Biochemist: The target is a Tetrasphaera VapC family toxin, from a type II toxin-antitoxin system: MIVDTSALIAILLDESEGAKFSRLIEGDPAPKVSAGTYLETGIVFDARSGGLPGDLDTVLIDHGVSVVAMTAGHAALARAAYGWFGKGTGHPGRLNFGDCLSCALAIDASEPLLFTGEDFRHTDVRDARVEARPG

The starting design is a 73-residue minibinder: DDEDESEEIRSRAFALMRLAMRAESGDDDVSAEELEEVLEALIELRKNNPPYEKQFSDMISFVRAVLRAKRAQ

Computed backbone of the complex, before any changes:
Amino acid sequence: MIVDTSALIAILLDESEGAKFSRLIEGDPAPKVSAGTYLETGIVFDARSGGLPGDLDTVLIDHGVSVVAMTAGHAALARAAYGWFGKGTGHPGRLNFGDCLSCALAIDASEPLLFTGEDFRHTDVRDARVEARPG
Amino acid sequence: DDEDESEEIRSRAFALMRLAMRAESGDDDVSAEELEEVLEALIELRKNNPPYEKQFSDMISFVRAVLRAKRAQ
């Protein structure tokens, strides 16, 4: 599965869905996060919690989450996703910059995305909250 | 209905892009001829879907860059 900023923040800040997301990631054989999403998550976490360097990295290591490099192809996919579903396009998806990075990786990998809220609901991304069932 | 058709069009475009992205990553199993077929398919999608012209044009530009890099090897 691919992991969005919203899911990582829920785990890091012990939000209401954090324990569920932790279990879903632990059940996946190869969870991944975009390098751009990793950066966004780190910035958001540091700003909100006064978190120490390494708290995000510890969560990723403990859950077996790999950070995936962002390629020109990922950027091209993210650009197209913004054109179809981006905030300010009038589309119900309302994806922002960071959402498009998670979307691009999920599309490239053909894997479901783990997220909270409604922003990805009207996109082509599969919802890991309903699809992720470890064997 | 129109949303089902739109989703099918995007799904096809994403499949074409995944093939080009495999070539970008250095996957030798993707030939220049296959990239040419991807490019032709995206051009046809653009022609047949005017509301999505920008998205397809951006994808076409990316695939052309990958194809150029492939041919330079």

Where does it sit?

Structural biologist: Its first and third helices face a mostly helical target surface, from Thr71 to Phe85, along with Ile107, Asp108, Ser110 and Asp124. All structures and binding outcomes here are computed, and none has been measured.

Biochemist: Assess whether changing the binder's arginine 10 to isoleucine damages binding.

Structural biologist: It does; predicted binding suffers badly. Arg10, in helix 1, lies against target Trp84 and Phe85 and forms a salt bridge with Asp124. Isoleucine lacks that reach and charge, which may be why the variant cannot be placed reliably on the target.

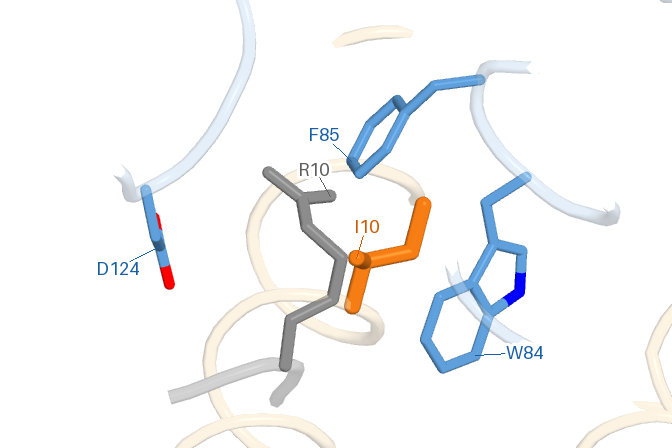
Binder arginine 10 (gray) to isoleucine (orange), with target Trp84, Phe85 and Asp124 (blue). Here and below, any dashes link polar atoms that lie close in one sampled model; the text goes by what most predictions agree on, which may be fewer bonds.

Biochemist: Is tyrosine 52 to aspartate likely to hurt the interaction?

Structural biologist: No, it is predicted to help. Tyr52, in a binder loop, rests against target Trp84. Aspartate keeps that contact and adds a hydrogen bond, plausibly to the indole NH. This variant becomes the parent sequence, the one we build on.

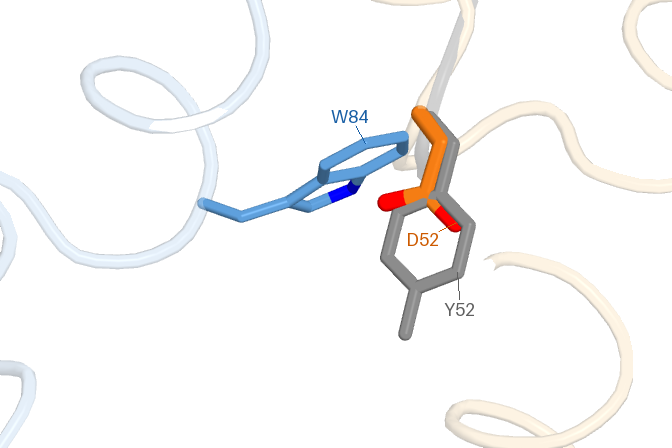
Tyrosine 52 to aspartate, beside target Trp84.

Biochemist: After phenylalanine 14 to tyrosine, does the binder attach better?

Structural biologist: Yes, it is expected to. This helix 1 ring still nestles among target Leu77, Trp84, Ile107 and Asp124, and now hydrogen-bonds to Asp124. A hydroxyl seems well suited to the polar rim of this hydrophobic patch. Tyr14 joins the parent sequence.

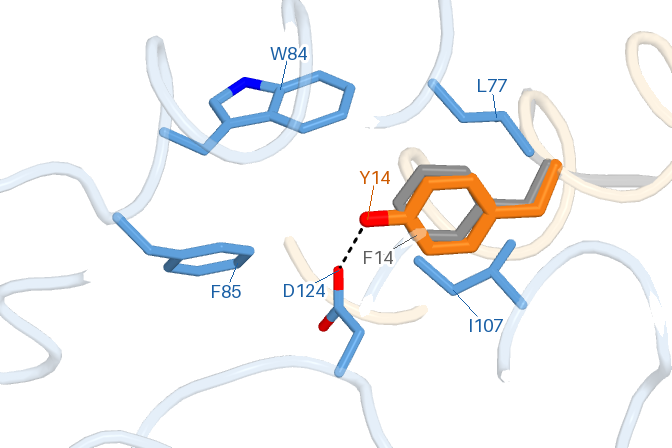
Phenylalanine 14 to tyrosine, among target Leu77, Trp84, Ile107 and Asp124.

Biochemist: Does lysine 54 to arginine damage binding?

Structural biologist: It doesn't; modelled binding is stable. Lys54, in helix 3, sits near the like-charged target Arg79. Arginine is still positive and finds no lasting partner, so the parent sequence keeps lysine.

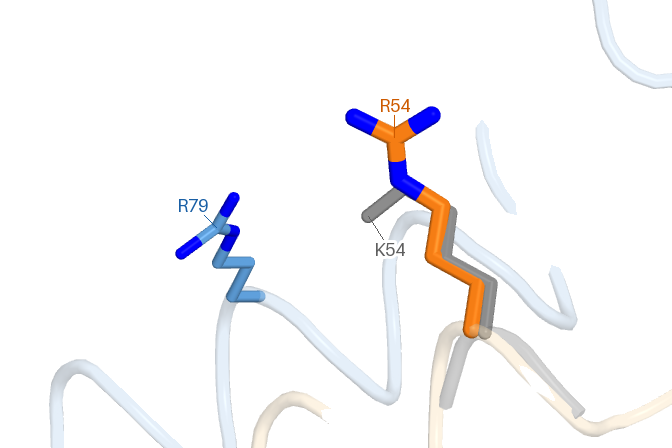
Lysine 54 to arginine, near target Arg79.

Biochemist: Would glutamate 7 to proline hurt the interaction?

Structural biologist: No, the predicted interaction stays about the same. Either residue only grazes target Asp124, and proline may be tolerated this early in helix 1. Glu7 stays.

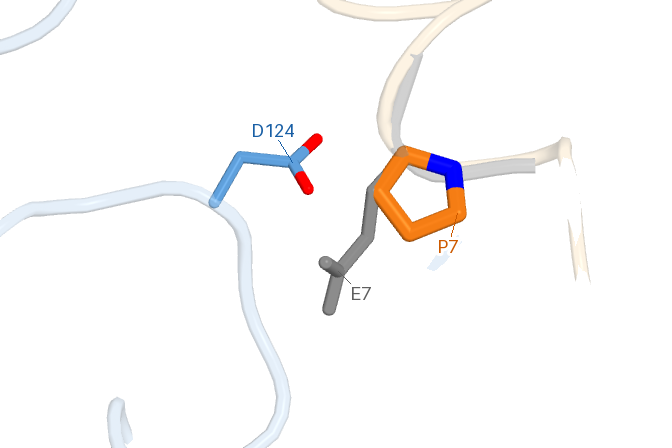
Glutamate 7 to proline, near target Asp124.

Biochemist: Does glutamate 24 to proline make the binder attach better?

Structural biologist: No, it is predicted to attach far less well, with no dependable placement. Glu24, in helix 1, hydrogen-bonds to the backbone of target Ala72 and Gly73. Proline's side chain cannot accept those bonds and may also distort the helix.

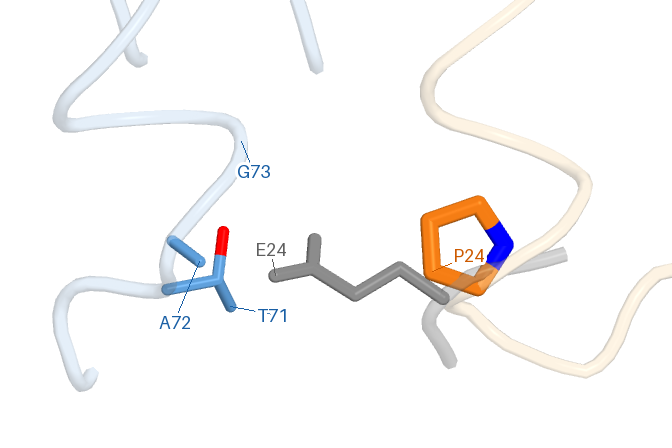
Glutamate 24 to proline, with target Thr71, Ala72 and Gly73.

Biochemist: Assess whether tyrosine 14 to glutamine damages binding.

Structural biologist: It does; computed binding drops sharply. Glutamine still touches target Ile107 and hydrogen-bonds to Asp124, but loses Leu77 and Trp84. The hydrogen bond apparently adds to an aromatic ring's packing and cannot replace it.

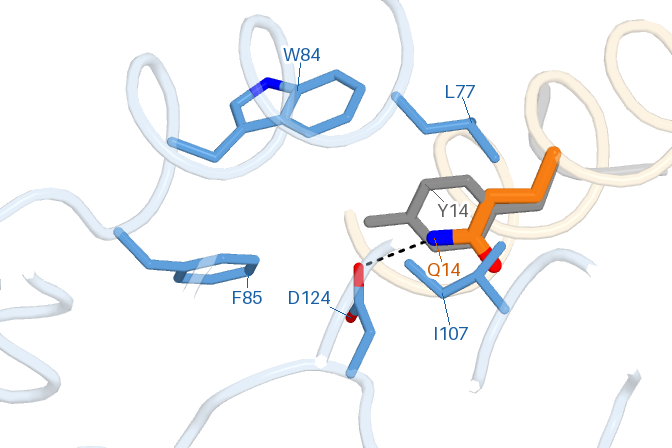
Tyrosine 14 to glutamine, among target Leu77, Trp84, Ile107 and Asp124.

Biochemist: Is methionine 59 to phenylalanine likely to hurt?

Structural biologist: No, it should help, by the prediction. Met59, in helix 3, contacts target Trp84, whereas phenylalanine also reaches Leu77 and Ala80. That broader hydrophobic coverage probably outweighs binder Gln55 losing touch with target Gly83. Phe59 enters the parent sequence.

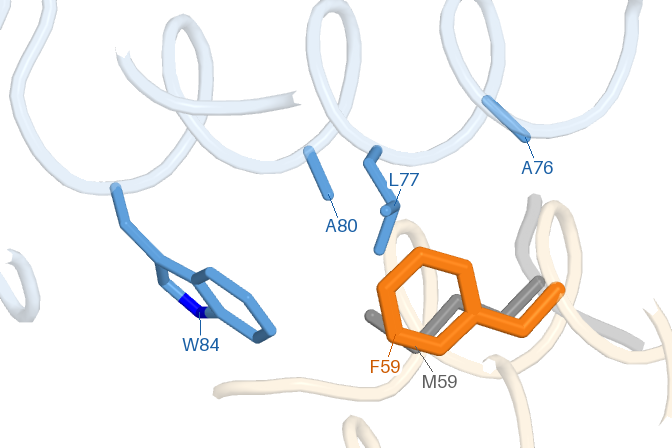
Methionine 59 to phenylalanine, with target Ala76, Leu77, Ala80 and Trp84.

Biochemist: After phenylalanine 62 to tyrosine, is attachment better?

Structural biologist: No, it is modelled about as before. Either ring, on helix 3, covers target Ala72, Gly73 and Ala76. The hydroxyl gains no partner, and binder Glu24 loses a hydrogen bond to target Thr71. Phe62 stays.

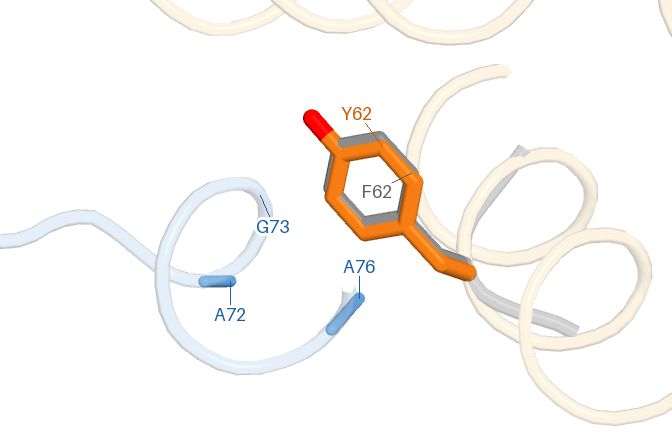
Phenylalanine 62 to tyrosine, with target Ala72, Gly73 and Ala76.

Biochemist: Does lysine 47 to alanine damage binding?

Structural biologist: It doesn't; predicted binding holds steady. This position is in helix 2, and neither side chain engages the target consistently. The parent sequence is unchanged.

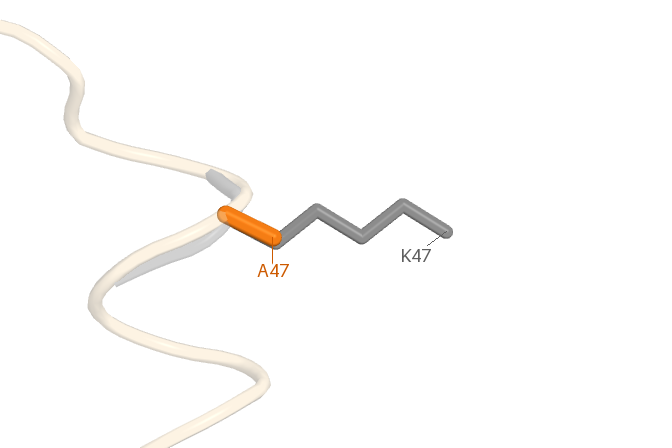
Lysine 47 to alanine, with no target residue close enough to draw.

Biochemist: Would aspartate 52 to asparagine hurt the interaction?

Structural biologist: No, it is expected to stay much the same. Asparagine keeps both the contact and the hydrogen bond with target Trp84, suggesting that the bond matters more than the charge. Binder Glu24 again lets go of target Thr71, at no evident cost. Asp52 is retained.

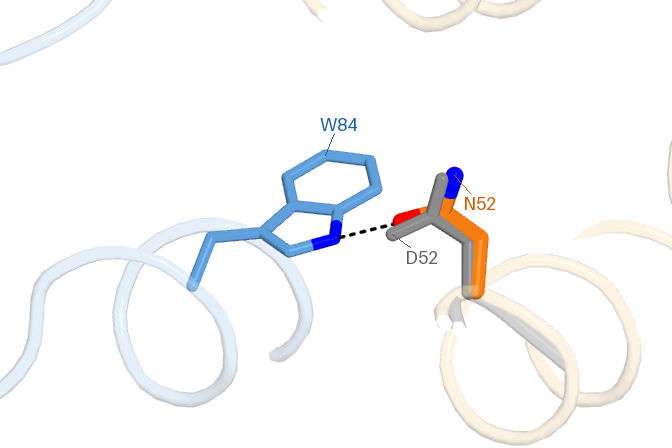
Aspartate 52 to asparagine, beside target Trp84.

Biochemist: With phenylalanine 56 to leucine, does the binder attach better?

Structural biologist: No, predicted attachment is much poorer. Phe56, in helix 3, leans on target Trp84, and the smaller leucine fails to maintain that contact. Binder Glu24's bond to target Thr71 also goes, but that loss is tolerated elsewhere, so the missing ring is the likelier cause.

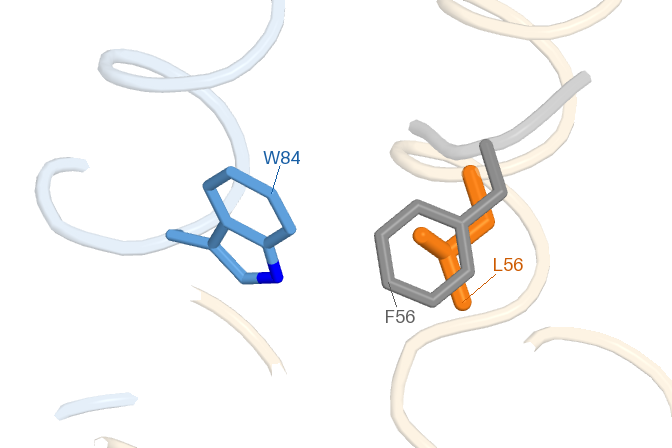
Phenylalanine 56 to leucine, beside target Trp84.

Biochemist: Assess whether methionine 21 to serine damages binding.

Structural biologist: It does; modelled binding suffers. Met21, in helix 1, stretches across target Gly73, His74, Leu77 and Asp108, while serine offers only a hydrogen bond to Asp108. Binder Arg18 gains contact with target Ser110, and binder Glu24 settles against target Ala72 while releasing Thr71. These shifts apparently cannot replace methionine's nonpolar bulk.

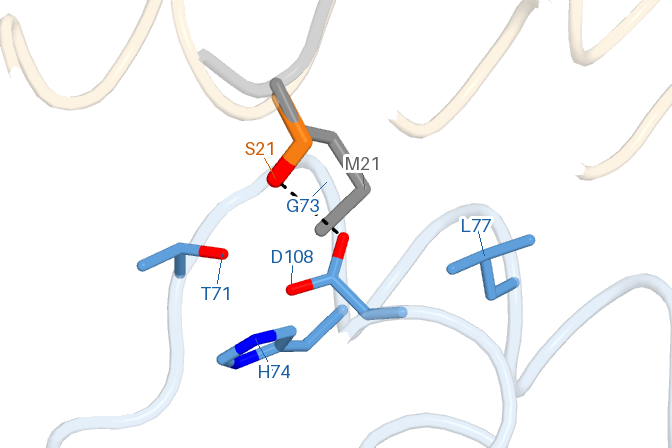
Methionine 21 to serine, with target Gly73, His74, Leu77 and Asp108.

Biochemist: Is methionine 21 to glutamate likely to hurt?

Structural biologist: Yes, it is predicted to hurt severely. Glutamate hydrogen-bonds to target Thr71 but abandons Gly73, His74 and Leu77 and puts a negative charge against Asp108. Binder Glu24 loses its bonds to target Thr71, Ala72 and Gly73. Repulsion and these losses probably overwhelm the new contacts of binder Arg18 with target Ser110 and binder Phe59 with target Ala76.

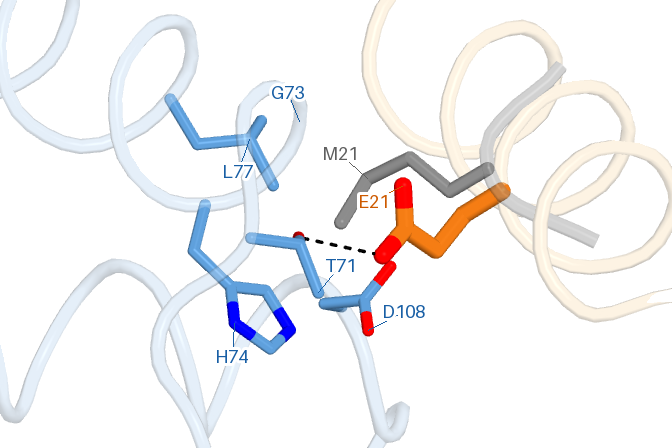
Methionine 21 to glutamate, with target Thr71, Gly73, His74, Leu77 and Asp108.

Biochemist: Does glutamine 55 to tryptophan improve attachment?

Structural biologist: No, computed attachment is far weaker. Gln55, in helix 3, touches target Ala80 and Trp84. Tryptophan adds Arg79 and Gly83, but binder Asp58 no longer rests against target Arg79, its salt-bridge partner in the parent sequence. The large ring may crowd that pair, though the contacts don't fully explain so large a drop.

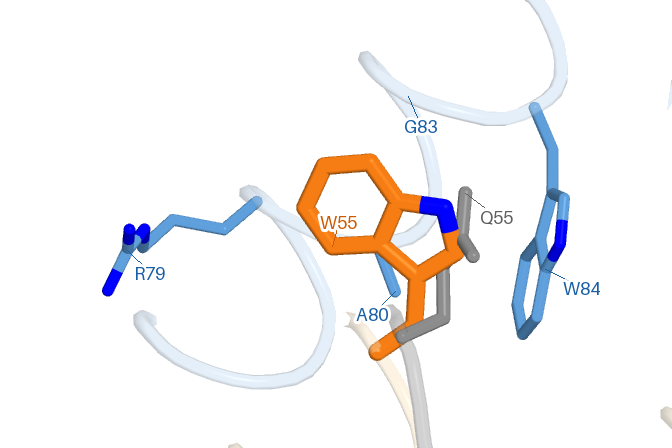
Glutamine 55 to tryptophan, with target Arg79, Ala80, Gly83 and Trp84.

Biochemist: Does arginine 18 to methionine damage binding?

Structural biologist: It does; predicted binding falls steeply. Arg18, in helix 1, hydrogen-bonds to the backbone of target Ile107 and lies alongside Asp108. Methionine keeps only the Asp108 contact, so the bond, and perhaps a positive charge near that acid, seems important.

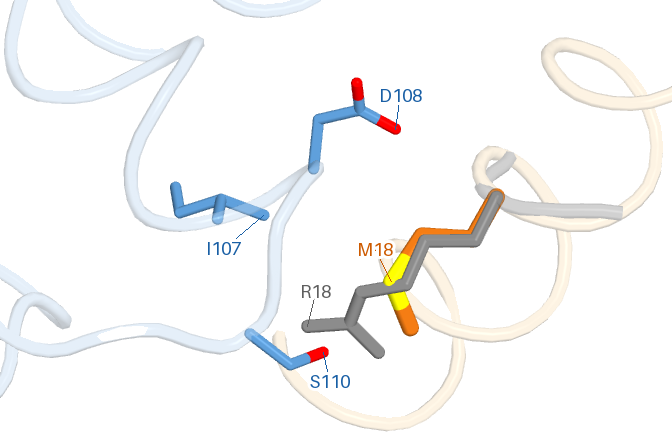
Arginine 18 to methionine, with target Ile107, Asp108 and Ser110.

Biochemist: Would phenylalanine 59 to isoleucine hurt the interaction?

Structural biologist: Yes, it is expected to hurt greatly. Isoleucine touches target Ala80 but misses Leu77 and Trp84. Binder Gln55 regains target Gly83, and binder Glu24 loses target Thr71. Methionine and phenylalanine both extend to Trp84, so reach appears to matter as well as hydrophobicity.

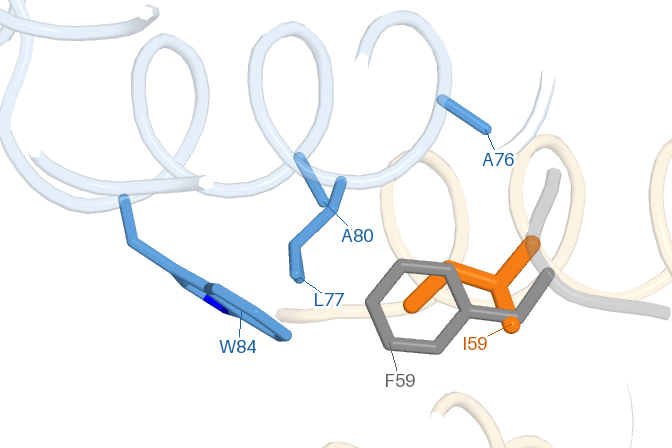
Phenylalanine 59 to isoleucine, with target Ala76, Leu77, Ala80 and Trp84.

Biochemist: Which design comes out best overall?

Structural biologist: The one carrying three substitutions: tyrosine 52 to aspartate, phenylalanine 14 to tyrosine and methionine 59 to phenylalanine. It is predicted to bind far better than the starting design, with a confidently modelled interface. Its sequence is: DDEDESEEIRSRAYALMRLAMRAESGDDDVSAEELEEVLEALIELRKNNPPDEKQFSDFISFVRAVLRAKRAQ

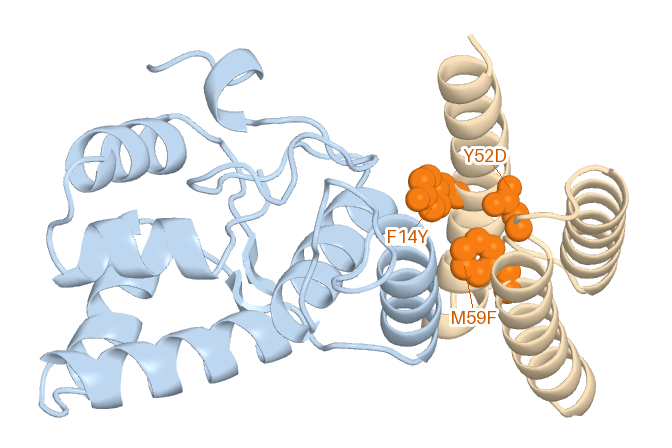
The final complex, with the target pale blue, the binder pale orange and the substituted side chains as orange spheres.

Biochemist: What does this target want from a binder?

Structural biologist: The predictions favor surrounding target Trp84 and Leu77 with aromatic rings from binder positions 14, 56 and 59, with a long nonpolar side chain at 21. They reward hydrogen bonds that preserve packing, from tyrosine at 14 to target Asp124 and from aspartate or asparagine at 52 to target Trp84. Around that core, they favor arginine at 10 for target Asp124, arginine at 18 for the target's Ile107 backbone, and glutamate at 24 for its Ala72 and Gly73 backbone.

The substitutions tried at binder positions 7, 47, 54 and 62 make little predicted difference. The predictions disfavor smaller side chains in the core, nonpolar replacements for the two arginines, an acid at 21 facing target Asp108, proline at 24 and a bulky tryptophan at 55.